# Mutating a nanobody against an archaeal ASCH domain protein

The target was an ASCH domain-containing protein from Candidatus Aenigmatarchaeota archaeon: MRRLFLKQKYLNYILEGKKTLEGRVGYDNIRRFKIGDYVYLNGKYKAQIVGIRKYSTFAEALSEENYKLLIPDANSIKEAIEVYNNLYPLWKQKNFGVYIFEIKYPV

The starting nanobody was: QVQLVESGGGLAKPGGSLRLSCVATGTISRINFMGWYRQAPGKDRELVAEITSSGDIIYADSVKGRFTISRDDAKNAVYLQMSDLKSEDTAVYYCNIQELEEGDIHYDFIEYWGQGTRVTVSS

In silico complex, binder last:
Amino acid sequence: MRRLFLKQKYLNYILEGKKTLEGRVGYDNIRRFKIGDYVYLNGKYKAQIVGIRKYSTFAEALSEENYKLLIPDANSIKEAIEVYNNLYPLWKQKNFGVYIFEIKYPV
Amino acid sequence: QVQLVESGGGLAKPGGSLRLSCVATGTISRINFMGWYRQAPGKDRELVAEITSSGDIIYADSVKGRFTISRDDAKNAVYLQMSDLKSEDTAVYYCNIQELEEGDIHYDFIEYWGQGTRVTVSS
């Protein structure tokens, strides 16, 4: 059973249909996802991976993706990039790669 | 970058003792669990012992009563005291640490593995 864990606010955005993208660096468990895989959000809500896009950095990713679908409460693309850079220093992004998952919920 | 440094392996006679150590270098925000696995020649890697952040412990049946796992959170270290060693304990022993990384929007679980330390038990 594949799982992704989110802070409650951002889980709620997915459940409400406001957030359809999830951004991660490519740790081993993240790299194993395939398009079509089911995932249990916070171990409870069944969703489906319907797209996977890879980038070198979150700055690059957010120049191509709609940042509101990743972080609906961010007020600018710069703010969204900073959220990810605070979690993942650039060396992690470059070393592991940046993965943008497109998530379908409900399924 | 986090690296796990294992030590304490070596040659022992049956009935002997060894103490394995594993220390994480670098920054780990929160350890979810720490453990020891082993792989004997021609066999799959198997769990030996695991200890969670709450102190819950699991041992493989084959080592219960002979091995003791412990952790030192101040040093990001995990230890395996091996007593009453048997020839079937011969294997490469791997340290495993799972980190919980908490961000503003989500959580990540990160697995770290050591390079392995060899334990040989022979008469």

The site combined a target loop (Phe5, Leu6, Lys7), nearby Arg24 and Tyr27, and a hydrophobic patch (Tyr10, Ile71, Val83, Tyr84, Leu87, Tyr88). The nanobody engaged it mainly through CDR3.

All structures and effects on binding here were computed, not measured. Numbering is sequential along each chain, rather than by an antibody scheme. Mutations are always in the nanobody, and "the parent" is the best design up to that point.

## Histidine in place of Gly103, leucine in place of Ile105

Both CDR3 residues made backbone hydrogen bonds to target Lys7, and Ile105 also sat in the hydrophobic patch. The modelled interface improved, and this mutant became the parent. The bonds survived, His103 added packing against target Leu87 and Tyr88, and Leu105 also reached Leu87. Fuller coverage of the patch probably helped, though neither mutation was tested alone.

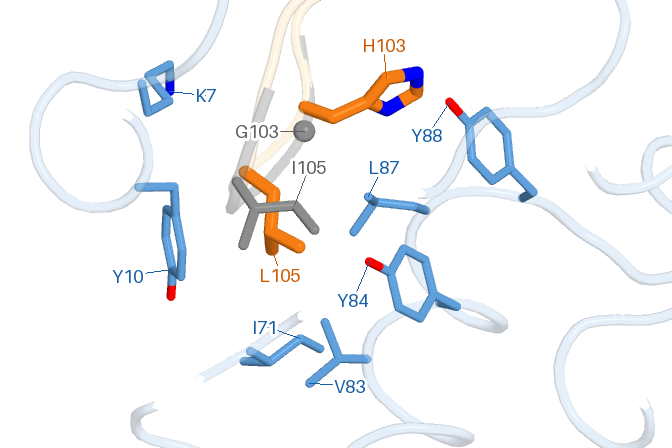
His103 and Leu105 near target Lys7, Leu87 and Tyr88, with old side chains gray, new ones orange and target residues blue. These views use one predicted model apiece and draw its polar contacts as dashes; the discussion ignores those that don't recur across predictions.

## Phenylalanine in place of Asp108, tryptophan in place of Ile110

Both CDR3 residues touched target Tyr27, while Asp108 also formed a salt bridge with Arg24 and a hydrogen bond with Tyr88. The mutant was predicted to bind far worse. The rings packed, but Asp108's polar bonds vanished, as did those of binder Glu101. New contacts at target Arg3 and Phe5 apparently could not compensate.

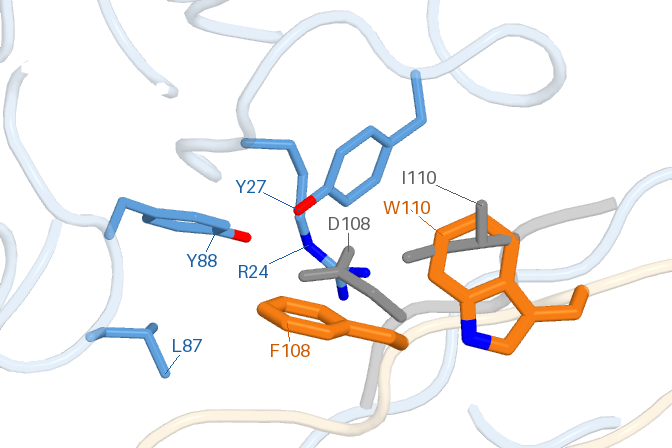
Phe108 and Trp110 with target Arg24, Tyr27 and Tyr88.

## Leucine in place of Asp104, tryptophan in place of Leu105, aspartate in place of Tyr107

In CDR3, Asp104 only grazed the target, Leu105 filled the patch, and Tyr107 lay along target residues Phe5 to Lys7. The combination was computed to be highly unfavorable. No reliable pose emerged, so crowding at 105 and lost aromatic packing at 107 are only guesses.

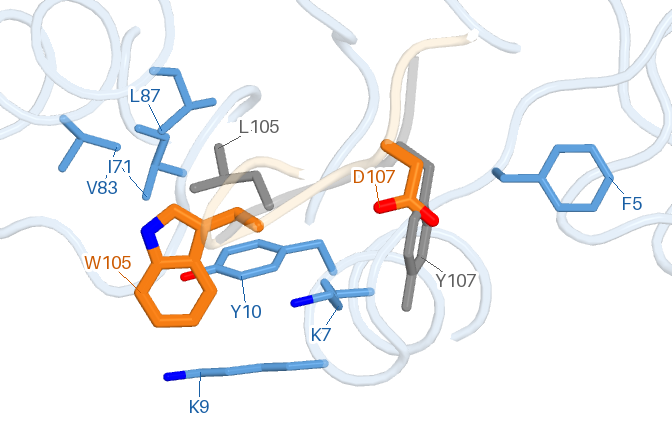
Trp105 and Asp107, superimposed on the parent's pose, near target Phe5, Lys7 and Tyr10.

## Aspartate in place of Glu101, lysine in place of Asp104

CDR3's Glu101 hydrogen-bonded to target Tyr27 and paired with Lys92, whereas Asp104 lay loosely near Lys7. The mutant underperformed badly in silico and had no dependable pose. A shorter acid might miss its partners, and lysine might repel target Lys7.

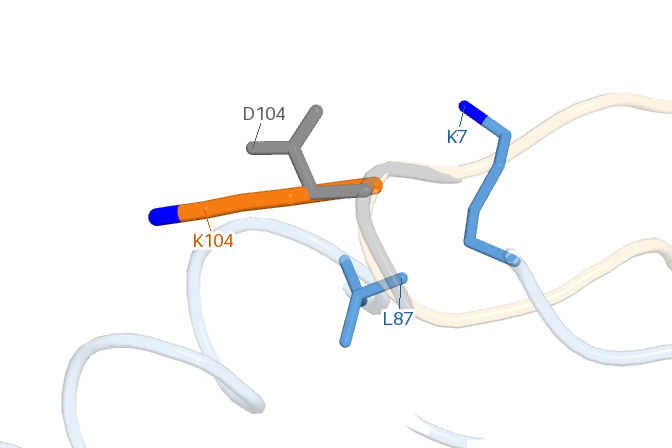
Lys104 with target Lys7 and Leu87.

## Phenylalanine in place of Ile28, isoleucine in place of Glu101, proline in place of Asp104

Of these, only Glu101 held the target firmly, and CDR1's Ile28 had no lasting contact. The modelled interface deteriorated sharply. Pro104 packed on target Leu87, but Ile101 engaged nothing, and binder His103 lost its hold on target Lys7 and Tyr88. Removing Glu101's polar bonds was a plausible cause.

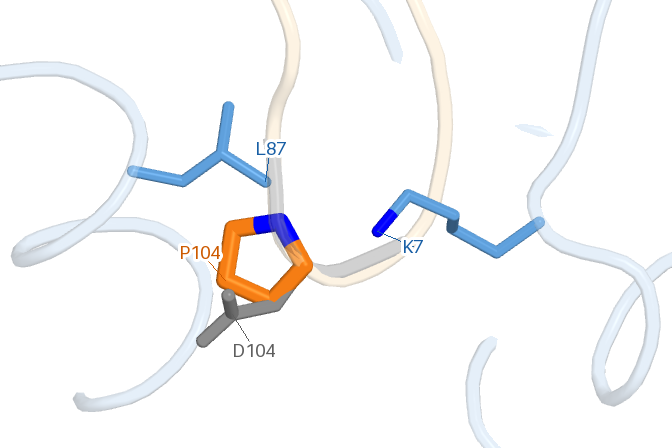
Pro104 with target Lys7 and Leu87.

## Serine in place of Thr52, methionine in place of Leu100, proline in place of Asp104

Neither Thr52 in CDR2 nor Leu100 in CDR3 touched the target steadily, and Asp104 merely brushed it. The set was predicted to be helpful and was carried forward. Pro104 again met target Leu87, now with Glu101 retained. Binder Phe33 gained packing on target Arg3 and Phe5, and binder Glu50 paired with Arg3. Proline may have steadied the loop, but its contribution was not isolated.

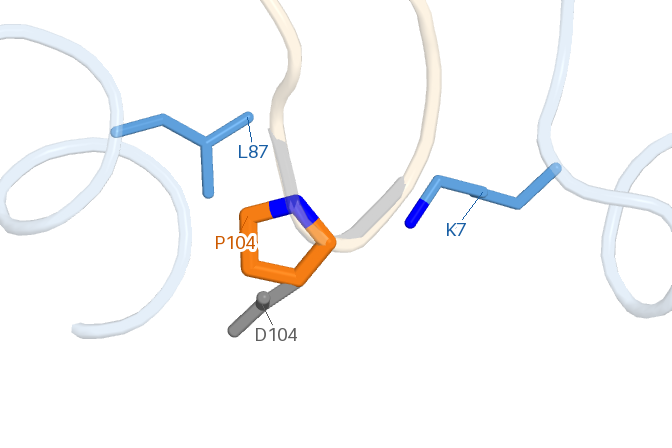
Pro104 beside target Lys7 and Leu87.

## Methionine in place of Pro104, phenylalanine in place of Leu105, threonine in place of Glu111

Pro104 and Leu105 covered the patch, and Glu111, also in CDR3, formed a salt bridge with target Arg32. These mutations were predicted to be very harmful. Met104 made only glancing contact, Phe105 missed target Tyr84, and Thr111 lost the bridge. Binder Phe33 and Glu50 also disengaged, so the damage probably had several sources.

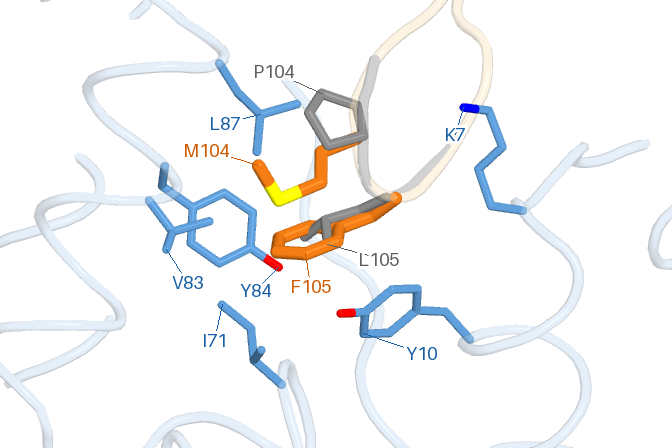
Met104 and Phe105 with target Tyr10, Tyr84 and Leu87.

## Tyrosine in place of Phe33, aspartate in place of Glu101, lysine in place of Tyr107

CDR1's Phe33 rested on target Arg3 and Phe5, Glu101 bridged to Lys92, and Tyr107 lined the target loop. Predicted binding was much worse, with no trustworthy pose. Placing a lysine beside target Lys7 may have contributed.

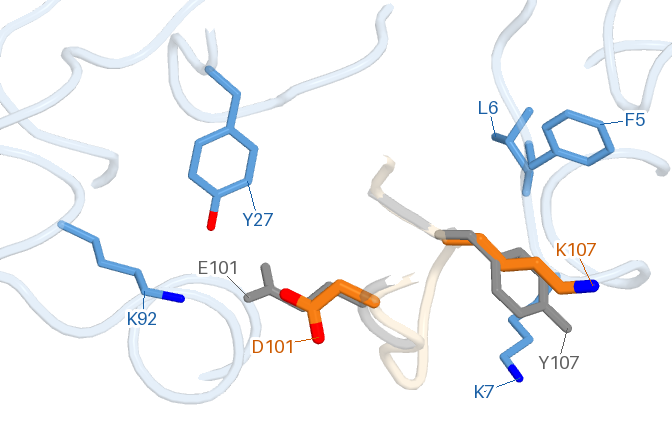
Asp101 and Lys107 with target Phe5, Lys7, Tyr27 and Lys92.

## Serine in place of Asp108, tryptophan in place of Phe109, valine in place of Glu111

The two CDR3 acids paired with target Arg24 and Arg32, and Phe109 leaned on Phe5. The result was computed to be strongly unfavorable. The pose was too uncertain to read, but neither serine nor valine can balance an arginine's charge.

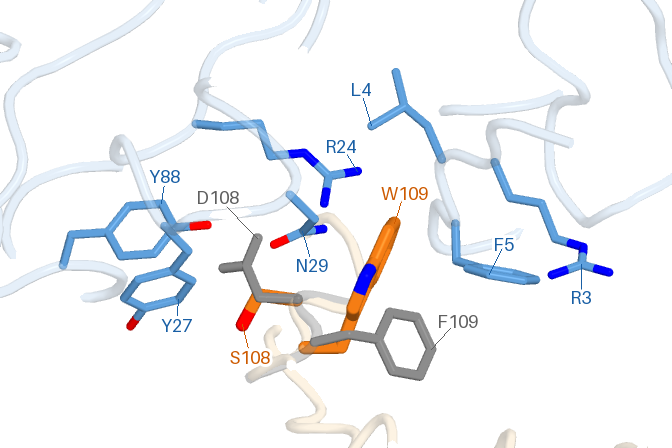
Ser108 and Trp109 near target Phe5, Arg24 and Tyr88.

## Leucine in place of Phe33, aspartate in place of Tyr107

Both rings packed on target Phe5, with Tyr107 also covering Leu6 and Lys7. The modelled interface deteriorated greatly. Asp107 kept the backbone bonds and paired with target Lys7, but binder Glu102 lost its own bridge to that lysine. Leu33 disengaged, as did binder Glu50. A new charge pair seemed a poor substitute for aromatic packing.

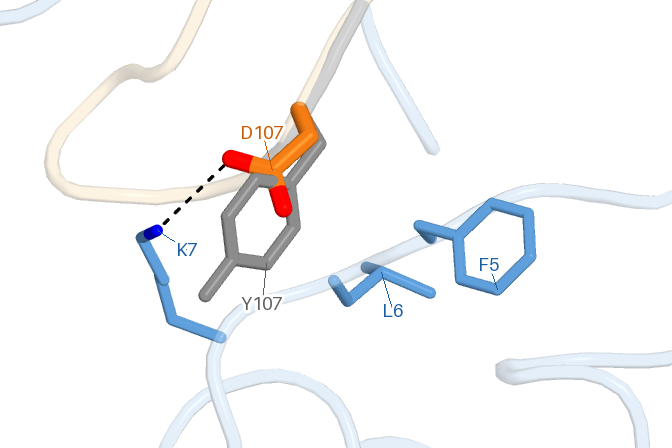
Asp107 with target Phe5, Leu6 and Lys7.

## Serine in place of Glu50, arginine in place of Tyr107, tryptophan in place of Asp108

CDR2's Glu50 paired with target Arg3 and Asp108 with Arg24, while Tyr107 packed along the loop. This mutant fell far short of the parent in silico, yielding no credible pose. Removing acids and adding arginine probably suited this basic surface poorly.

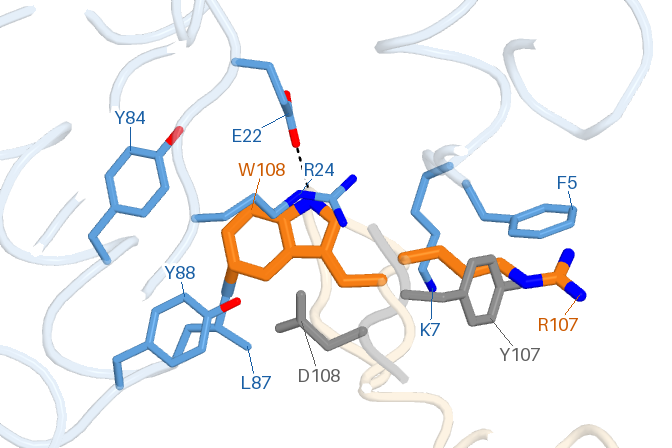
Arg107 and Trp108 near target Lys7, Arg24 and Tyr88.

## Valine in place of Ile58, phenylalanine in place of both Leu105 and Tyr107

CDR2's Ile58 skimmed target Met1, Leu105 occupied the patch, and Tyr107 covered the loop. The mutant was predicted to bind much worse. Val58 made no stable contact and Phe107 preserved tyrosine's contacts, but Phe105 missed target Ile71 and Tyr84. A rigid ring may fit this patch less well than leucine.

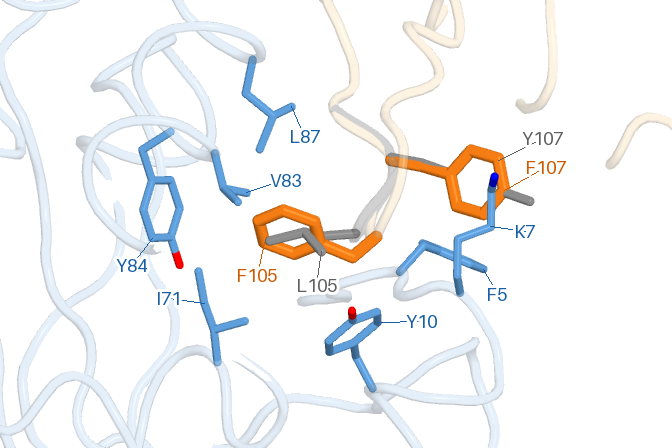
Phe105 and Phe107 with target Phe5, Ile71 and Tyr84.

## Tyrosine in place of Asp108, valine in place of Phe109, isoleucine in place of Glu111

Asp108 and Glu111 held target Arg24 and Arg32, on either side of Phe109's contact with Phe5. The mutations were predicted to be severely harmful. No convincing pose was found, and loss of both acids was again a reasonable suspect.

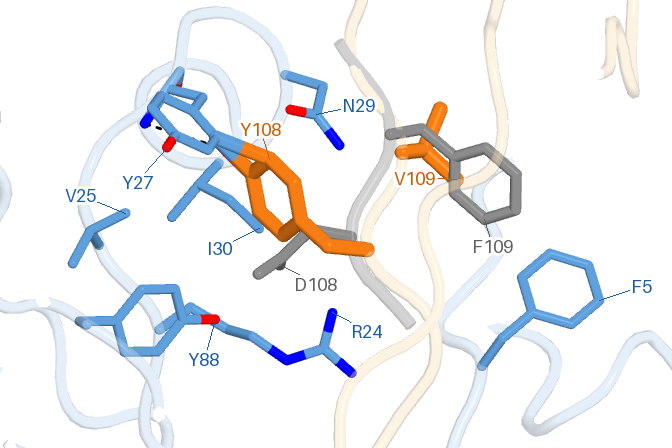
Tyr108 and Val109 near target Phe5, Arg24 and Tyr27.

## Threonine in place of Ile57, aspartate in place of Glu99

Neither Ile57 in CDR2 nor Glu99 in CDR3 consistently touched the target. The mutant underperformed by a wide margin in silico. The new residues made no steady contact either, but binder Glu101 lost packing on target Tyr27 and His103 lost its bond to Lys7. An indirect shift in CDR3 was possible.

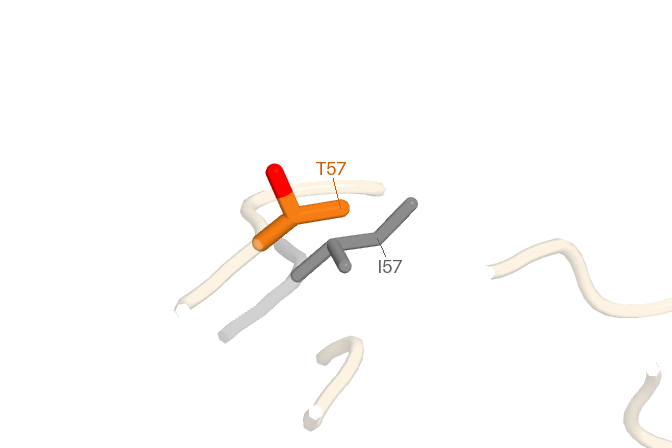
Thr57, with no target residue close enough to draw.

## Tyrosine in place of Phe33, arginine in place of Glu101, phenylalanine in place of Tyr107

Phe33 and Tyr107 shared target Phe5, and Glu101 engaged Tyr27 and Lys92. The modelled interface deteriorated markedly. Tyr33 hydrogen-bonded to target Arg3 but left Phe5, while Phe107 kept the old contacts. Arg101 put a positive charge near target Lys92, making repulsion a likely contributor.

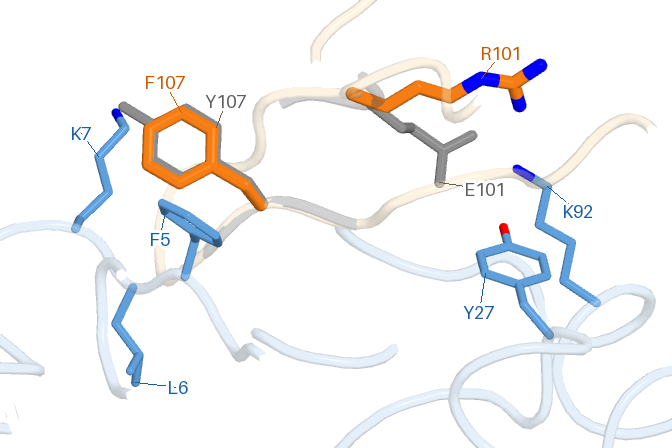
Arg101 and Phe107 with target Phe5, Tyr27 and Lys92.

## Aspartate in place of Ser29, glutamate in place of Asn32, serine in place of Asp56

These CDR1 and CDR2 residues had no persistent target contacts. The mutant outperformed the parent in silico and replaced it. The new side chains also lacked steady partners, so contacts did not explain the gain. Extra negative charge might have suited the basic site.

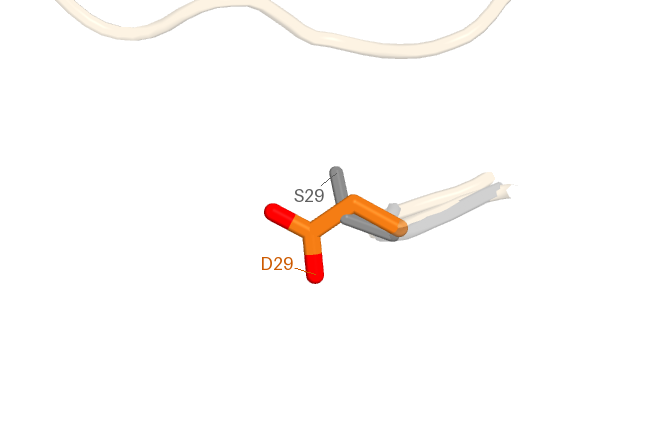
Asp29, with no target residue near enough to show.

## Glutamate in place of Phe33, lysine in place of Tyr107

Phe33 lay against target Arg3 and Phe5, and Tyr107 against Phe5, Leu6 and Lys7. The pair was computed to be very unfavorable. Glu33 found no partner, and binder Glu50's bridge disappeared. Lys107 kept its backbone bonds but packed only on target Phe5, again suggesting that the rings mattered.

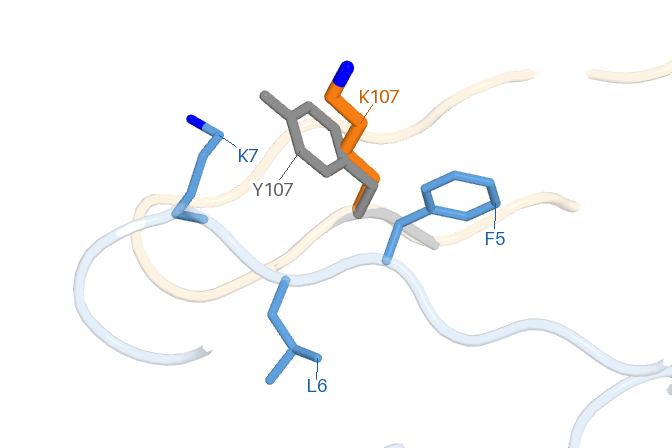
Lys107 with target Phe5, Leu6 and Lys7.

## Valine in place of Phe33, glutamine in place of Glu50, valine in place of Leu105

Phe33 and Glu50 held target Arg3, while Leu105 spanned the patch. Predicted binding was far worse. Val33 and Gln50 disengaged, and Val105 missed target Val83, Tyr84 and Leu87, probably because it was too short. Binder Glu101 and His103 lost contacts too.

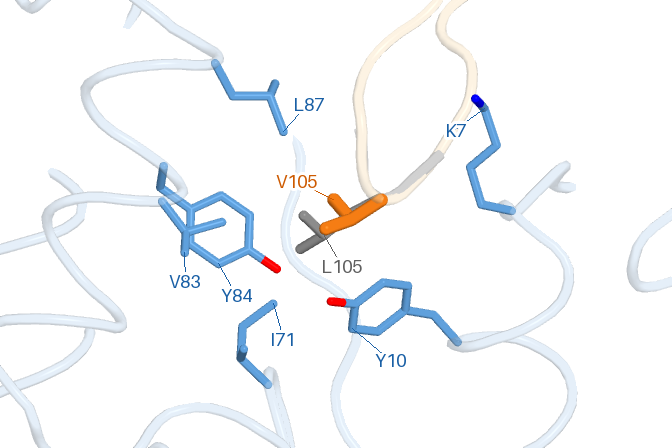
Val105 with target Tyr10, Ile71, Val83, Tyr84 and Leu87.

## The best design and what the target wants

The best design carried Asp29, Glu32, Ser52, Ser56, Met100, His103, Pro104 and Leu105. It had a confidently modelled interface and was predicted to bind far better than the start.

Its sequence was: QVQLVESGGGLAKPGGSLRLSCVATGTIDRIEFMGWYRQAPGKDRELVAEISSSGSIIYADSVKGRFTISRDDAKNAVYLQMSDLKSEDTAVYYCNIQEMEEHPLHYDFIEYWGQGTRVTVSS

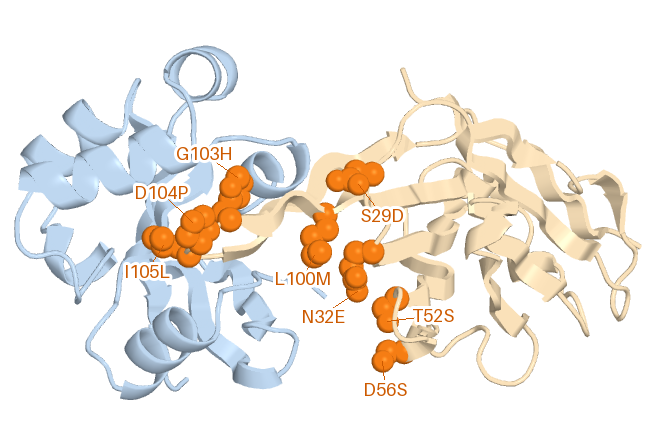
The final complex, with the target pale blue, the binder pale orange and side chains that differ from the start as orange spheres.

The predictions favored a CDR3 whose backbone bonded to target Phe5, Lys7 and Arg24, with Leu105 filling the hydrophobic patch and His103 and Pro104 covering target Leu87. They also favored aromatic rings at binder positions 33, 107 and 109 around target Phe5. Binder His106, never mutated, packed on target Leu6, Arg24 and Tyr88.

Around that core, the preferred designs matched binder acids to target bases: Glu50 to Arg3, Glu101 to Lys92, Glu102 to Lys7, Asp108 to Arg24 and Glu111 to Arg32.

Because mutations came in groups, single-position rules remain inferences. Still, the predictions argued against removing those acids, shortening Glu101, putting charge at 107 or a base at 101, and exchanging Leu105 for valine or an aromatic residue.